Mutating a minibinder against a putative 3-methyladenine DNA glycosylase

The starting design was a 64-residue minibinder that sat with its first and third helices against a putative 3-methyladenine DNA glycosylase from the Parcubacteria group. All structures and outcomes here are computed predictions, with no experimental check.

Target: MLLKSSSFSGKDTVKIAKFLIGKILVRKIKTPAGKSKIIYALITETEAYDGFSDKASHASRGKTLRNTPMFASAGSWYIYFVYGNHFMLNLVTGPKNYPAAVLIRGIRIISKNSNSISGPGRLTTFLKINKNLNNQPANKNSGLWIEDYRVKITRKEIEKLPRVGVNYAGPIWSQKPWRFRLNSYY

Starting binder: EDEEEEELEELEEELFELLKKSSDNEVKELREFMEKNKDKLVNGEDSPIYDLVQFLIEQIEKLQ

Folding the sequences together gives this model.
């Protein structure tokens, strides 16, 4: 089932981050010859960033030019460049003017030689994701979207962990278990 | 090219409808889907939906 912007609207961003574990990220890459390559990837690790009060979020200090996409209506991509040539892929959630998003941190490529990719920069490099998808909707027209194939994920299979690299957010926000990771069973 | 994309979309729609029905026979139905569409799905590493269906079968069988 194709997930639409309504699937991410009006919902708790933390619940959406957990919900995305086991969903299929789909990437369509068009070549200059007009051919398309389709990649199916199981989402295996996510992080939630929720609202102005979230000290780990880019939005905790208010709206900036860089973080403006976080304030859009749910169901669009927020992509930013991190020093060292890495793009970070975020799915915008929450209502317009409420800054919330889910970072995709890990995937498993669905192929005969299935590969797990841990690392938000590594997965965007593999999927050829860059700033041209920033502010674009998560749909087939943009070439990056999410499908639900009803992959059954049990509670035991999902780890709940602190977010990575957010110690600057202080002891309360740095310890929130807002990172979800499918364990090695996948 | 356009024909290949339309074919893939049709296969995806067929797969979604199959999974919507959800039955105790999902693996059998997925294997039947693969047999029915064999000529469209057998293309080595260039058949991403074939790999997806194999993955789905493996996940369901893991729970049985």
């Amino acid at each position: 089932m194709l997930l639409k912007s309504s699937s991410f609207s009006g919902k708790d961003t933390v619940k959406i981050a957990k919900f995305l574990i086991g969903k299929i990220l789909v990437r369509k890459i068009k070549t200059p010859a007009g051919k398309s390559k389709i990649i199916y990837a199981l989402i295996t690790e996510t992080e939630a960033y929720d609202g102005f009060s979230d000290k780990a979020s880019h939005a905790s200090r208010g709206k900036t030019l860089r973080n403006t996409p976080m304030f859009a209506s749910a169901g669009s991509w927020y992509i930013y460049f991190v020093y060292g040539n890495h793009f970070m892929l975020n799915l915008v959630t929450g209502p317009k003017n409420y800054p919330a998003a889910v970072l995709i941190r890990g995937i498993r490529i669905i192929s005969k030689n299935s590969n797990s990719i841990s690392g938000p920069g590594r997965l965007t490099t593999f999927l050829k994701i860059n700033k041209n998808l920033n502010n674009q909707p998560a749909n087939k027209n943009s070439g990056l979207w999410i499908e639900d194939y009803r992959v059954k994920i049990t509670r035991k299979e999902i780890e709940k962990l602190p977010r990575v690299g957010v110690n600057y957010a202080g002891p309360i926000w740095s310890q929130k278990p807002w990172r979800f990771r499918l364990n090695s069973y996948y | 090219e356009d024909e290949e994309e339309e074919e893939l979309e049709e296969l995806e729609e067929e797969l979604f409808e199959l999974l919507k029905k959800s039955s105790d026979n999902e693996v059998k139905e997925l294997r039947e889907f693969m047999e029915k569409n064999k000529d469209k799905l057998v293309n080595g590493e260039d058949s991403p939906i074939y790999d997806l269906v194999q993955f789905l079968i493996e996940q369901i069988e893991k729970l049985q």

The binder's L15, F16, L19, L52 and L56 gathered around target loop residue Y149, while its L8, P48 and F55 covered the target's strand residues I38, Y40 and L42. Binder E12 hydrogen-bonded to target Y40 and formed a salt bridge with target K140, close to the target's negatively charged E147. Each round mutated the working design, meaning the best binder so far, and was compared with it.

Round 1, F16H/Q59L, ranked worse. Histidine kept the packing on target M1, E147 and Y149 and added hydrogen bonds, and L59 reached target V151, although binder S22 lost its bond to target R150. Burying a polar ring may have cost more than the new bonds repaid.

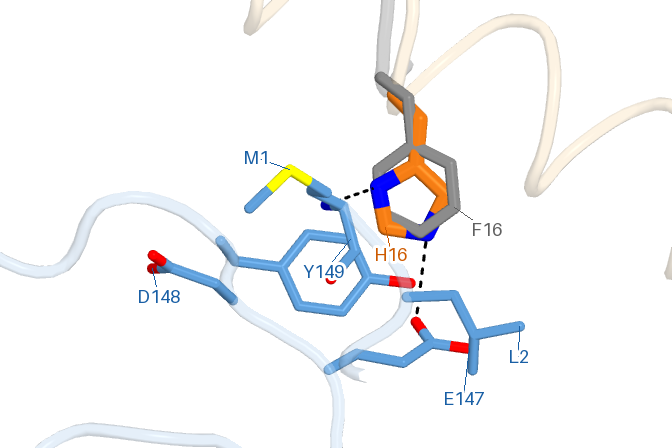
F16H near target M1, E147 and Y149, with the old side chain gray, the new one orange and target residues blue. Dashes in these pictures mark polar contacts in a single prediction; the text counts only contacts that most of the models share.

Round 2 tried S22T/L56P and gave a large predicted loss. The binder could no longer be placed reliably. L56 had rested on target Y149, and proline, lacking a backbone NH, probably disrupted helix 3, though it was not tested alone.

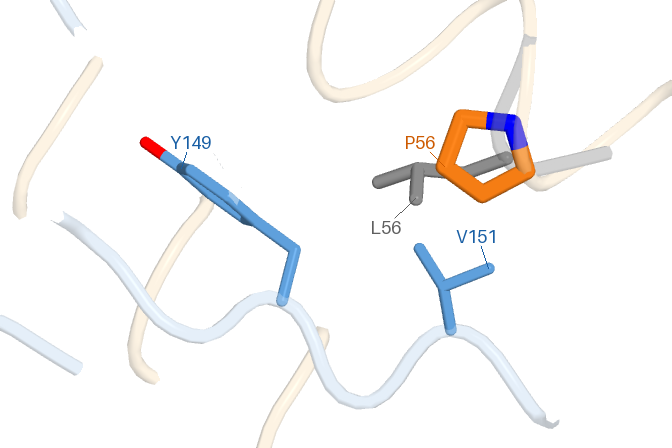
L56P laid onto the earlier pose, beside target Y149 and V151.

In round 3, E1W/E5L left the ranking about level. Position 5 traded a hydrogen bond to target S36 for packing against target K28, S36 and I38, apparently an even exchange. W1 found no lasting partner, and neither mutation was kept.

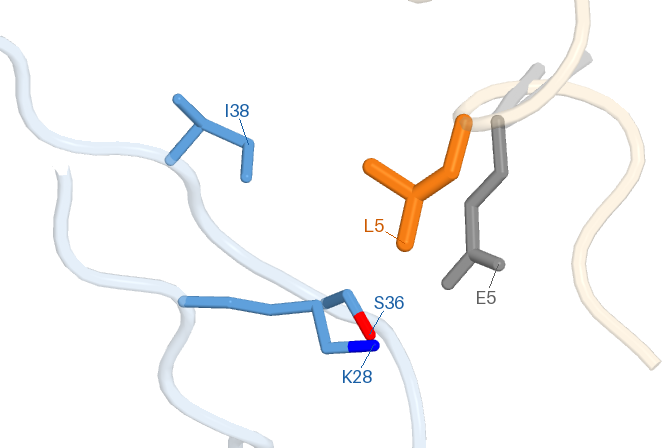
E5L beside target K28, S36 and I38.

Round 4, E1D/E12D, was expected to reduce affinity. D12 kept its links to target Y40 and K140 and added one to Y149, while D1 met target K35. However, binder L8 came off target I38, so the shorter acid may have held its partners by shifting helix 1.

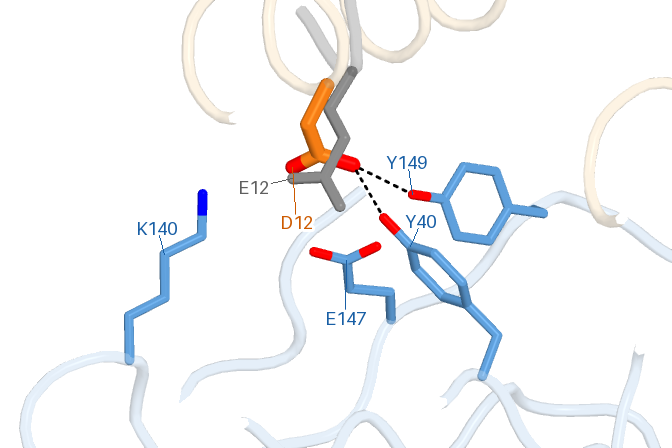
E12D among target Y40, K140, E147 and Y149.

With E1V/L52R, round 5 ranked far worse, leaving no dependable binding arrangement. E1 had hardly touched the target, whereas L52 had lain against target Y40 and Y149. A long, charged arginine in that hydrophobic position was the likelier cause.

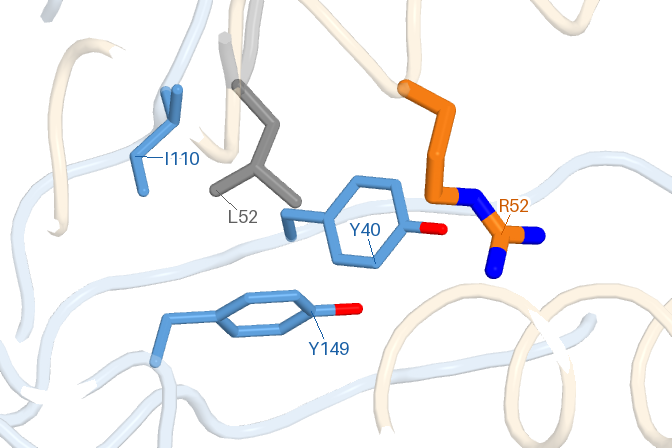
L52R laid onto the earlier pose, near target Y40, I110 and Y149.

Round 6 brought L15F/S22Y and a large predicted loss. L15 had contacted target Y149 and S22 had bonded to target R150, but the variant's placement was uncertain. Either larger ring could have crowded that target loop.

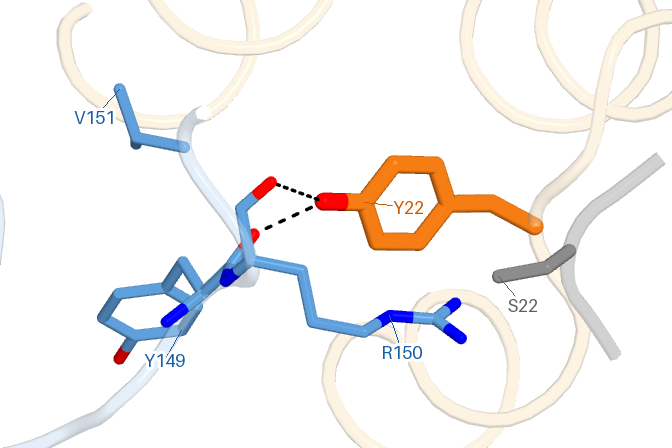
S22Y near target Y149, R150 and V151.

Round 7, S22Q/E45P, made no real difference and was not retained. Glutamine only grazed target R150, and position 45 stayed marginal beside target K112. The serine's hydrogen bond therefore looked dispensable.

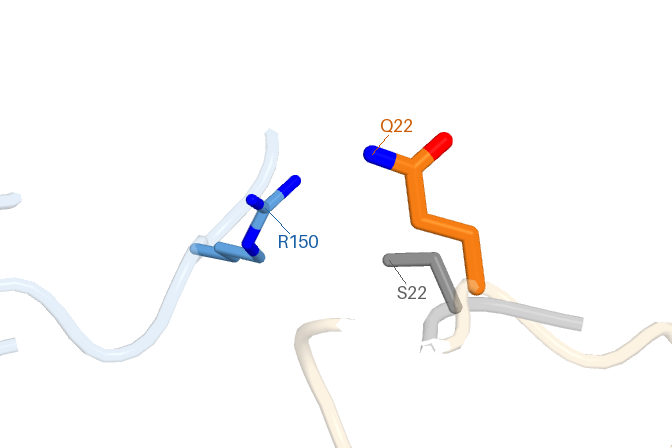
S22Q beside target R150.

In round 8, E5L/E12W ranked far worse. Tryptophan still bonded to target Y40 and lay against K140 and E147, but the salt bridge disappeared, as did binder L8's contact with target I38. Since E5L had been tolerated in round 3, the bulky, uncharged W12 was probably responsible.

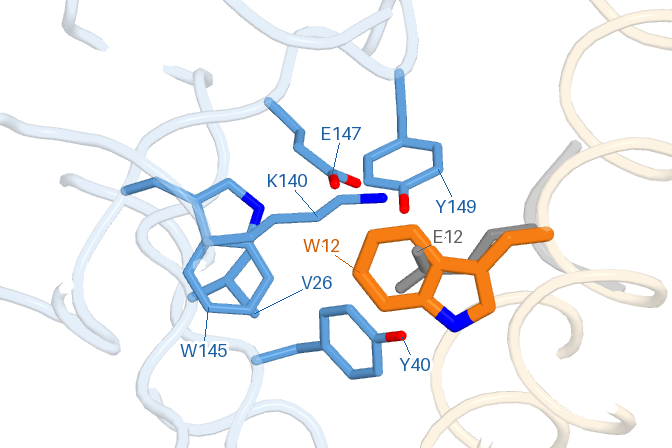
E12W among target Y40, K140, W145 and E147.

Round 9 tested F16N/K62E, a predicted loss. Phenylalanine's packing on target M1, E147 and Y149 gave way to a hydrogen bond to the backbone of target M1. K62 had been peripheral, so the missing hydrophobic surface at 16 seemed the better explanation.

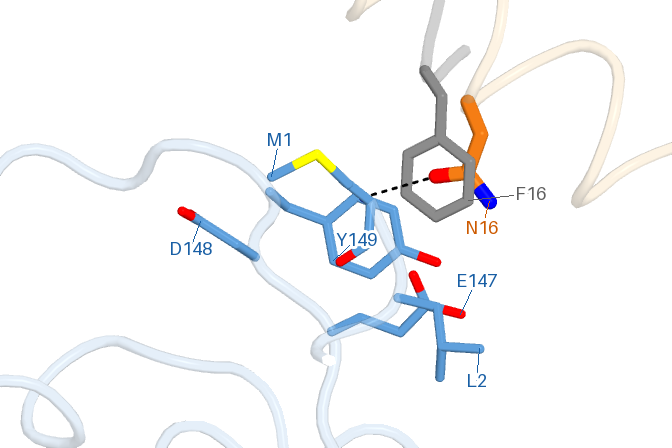
F16N near target M1, E147 and Y149.

Round 10 tested L19V/K20Y, a predicted gain that became the working design. Where lysine had merely brushed target R150, tyrosine lay against target M1, D148 and R150 and hydrogen-bonded to the backbones of M1 and D148. Valine preserved the contact with target Y149 and the backbone bond to R150, and added packing on R150. Tyrosine plausibly suited these loops by offering both a flat surface and a hydroxyl for exposed backbone groups, but the gain belonged to the pair.

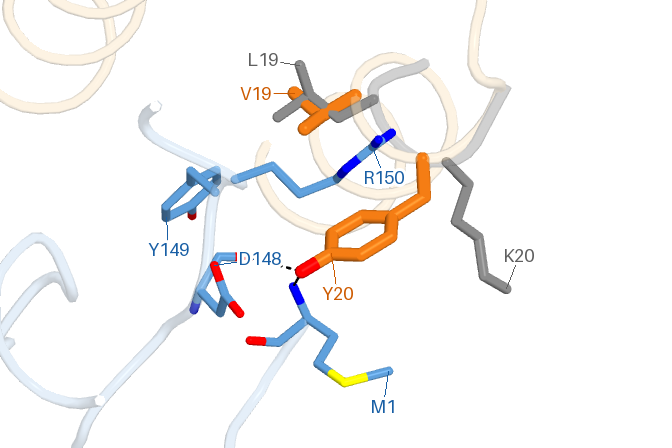
L19V and K20Y beside target M1, D148, Y149 and R150.

Round 11, E12Q/Y20F, ranked worse than that new working design. F20 kept the ring packing but lost the bonds to the target backbone. Q12 hydrogen-bonded to target Y40, K140 and E147, removing the charge repulsion along with the salt bridge. The missing hydroxyl, the missing charge or both could have mattered.

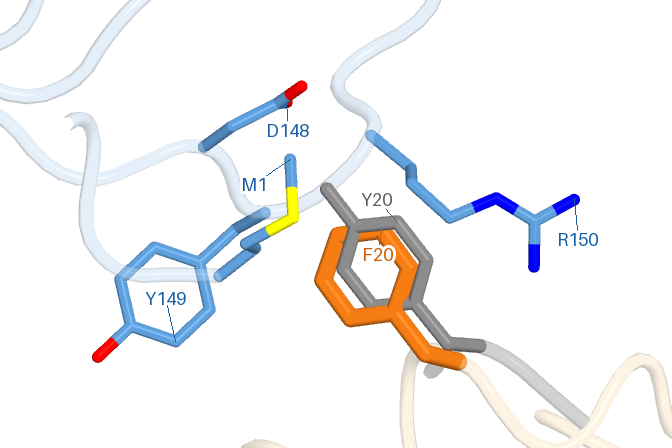
Y20F beside target M1, D148 and R150.

Round 12 introduced L52R/L56E, which was expected to reduce affinity sharply. No trustworthy complex emerged. Both leucines had touched target Y149, and charged replacements presumably spoiled the hydrophobic patch around it.

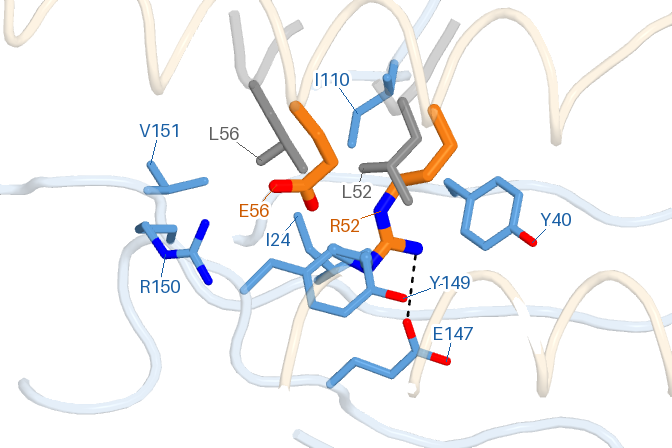
L52R and L56E near target Y40, I110, Y149 and V151.

For round 13, E5D/D51N gave a large predicted loss, with the binder's position unresolved. E5 had bonded to target S36, and D51 had rested on target I110 and S111. Those contacts did not explain so severe a response to conservative changes.

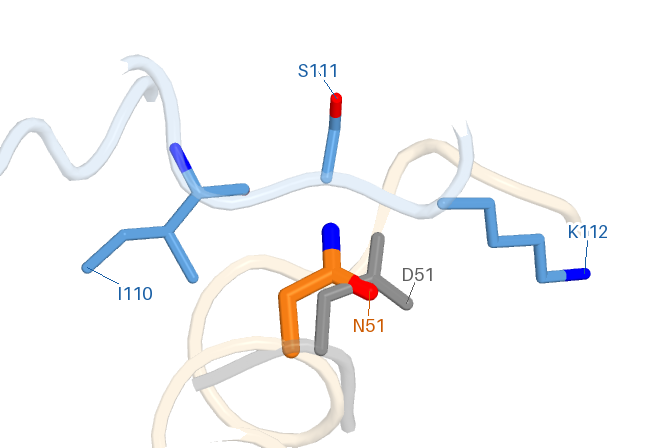
D51N laid onto the earlier pose, beside target I110, S111 and K112.

Round 14, E12N/F55L, ranked worse. N12 kept the bond to target Y40 but lost the salt bridge to K140. F55 had covered target L42, I110 and V151, a patch that leucine scarcely reached. Both side chains may have been too small, and new contacts elsewhere evidently did not compensate.

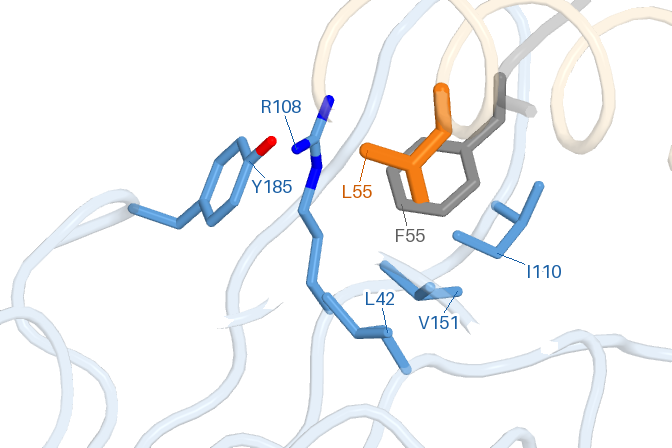
F55L near target L42, R108, I110 and V151.

Round 15, L8H/I49L, was expected to enhance affinity and was carried forward. H8 retained the contact with target I38 and added packing and a hydrogen bond to target Y40. L49 settled against that same tyrosine, which isoleucine had only skimmed. Fuller coverage of it seemingly outweighed binder F55's lost contact with target V151, though neither mutation was isolated.

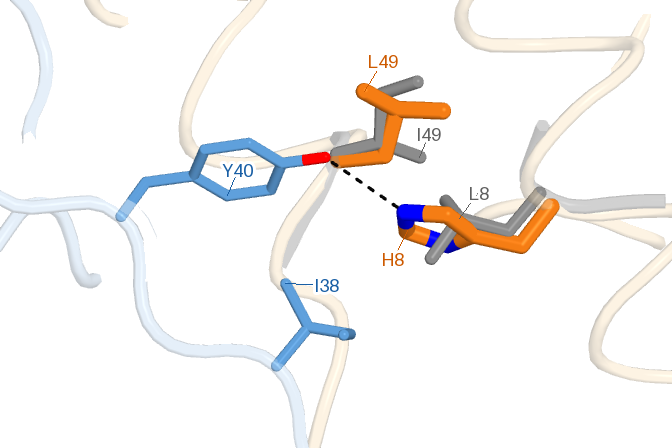
L8H and I49L beside target I38 and Y40.

In round 16, Y20D/L52N ranked far worse than the updated working design and yielded no credible pose. The mutations removed the ring lying on target M1, D148 and R150 and the leucine touching target Y40 and Y149. Small polar groups probably could not replace that packing.

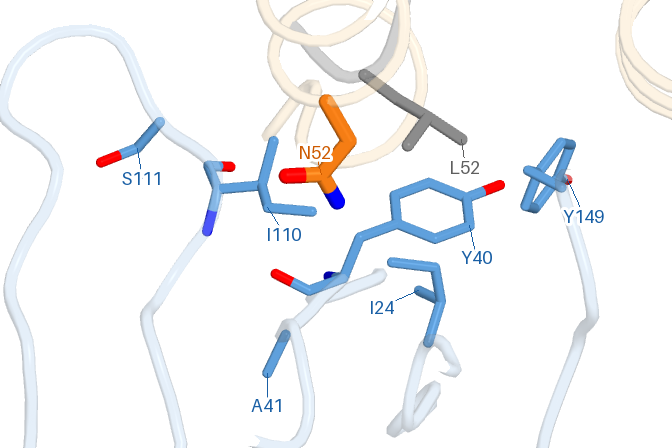
L52N laid onto the earlier pose, near target Y40, I110 and Y149.

Round 17, F16I/E45P, ranked about the same and was not adopted. Isoleucine packed only against target Y149, binder Y20 lost its bond to target M1, and P45 made no stable contact. Set beside histidine and asparagine, this suggested that hydrophobic character mattered more at 16 than a ring.

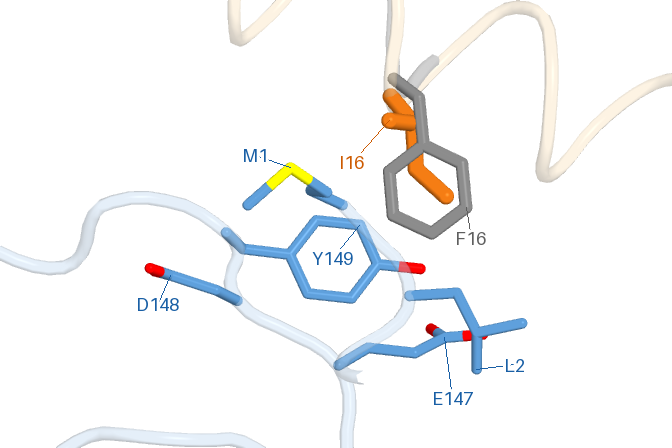
F16I near target M1, E147 and Y149.

The best design overall came from round 15. It carried L8H/L19V/K20Y/I49L, ranked far better than the start and had a confidently predicted interface.

Final binder: EDEEEEEHEELEEELFELVYKSSDNEVKELREFMEKNKDKLVNGEDSPLYDLVQFLIEQIEKLQ

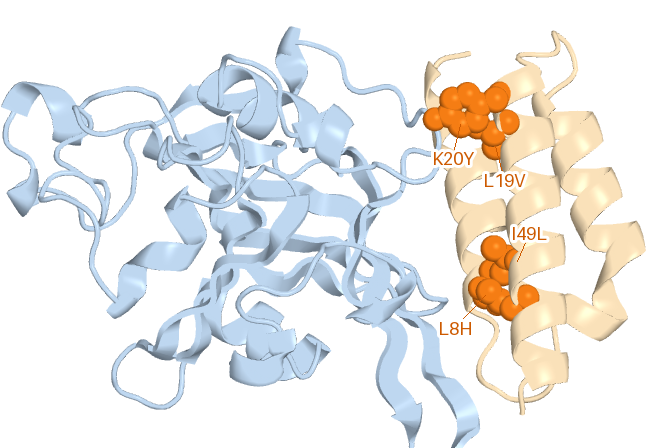
The final complex, with the target pale blue, the binder pale orange and the side chains of L8H/L19V/K20Y/I49L as orange spheres.

Taken together, the predictions favored a binder that enclosed the target's Y40 and Y149. Around Y149, that meant hydrophobic binder residues: leucines at 15, 52 and 56, phenylalanine or isoleucine at 16, and V19 paired with Y20, whose hydroxyl could reach the target backbone. Around target Y40, it meant H8 together with L49, plus a glutamate at 12 to bond with the tyrosine and pair with target K140. Keeping D51 and the large F55 against target I110 was also favored.

Binder position 45 tolerated proline, and positions 1, 5 and 22 each accepted some change. The predictions argued against charge, polarity or proline in the hydrophobic patch, against the combined extra bulk at 15 and 22, and against shortening or neutralizing E12. Because mutations came in pairs, these single-position preferences remain inferences.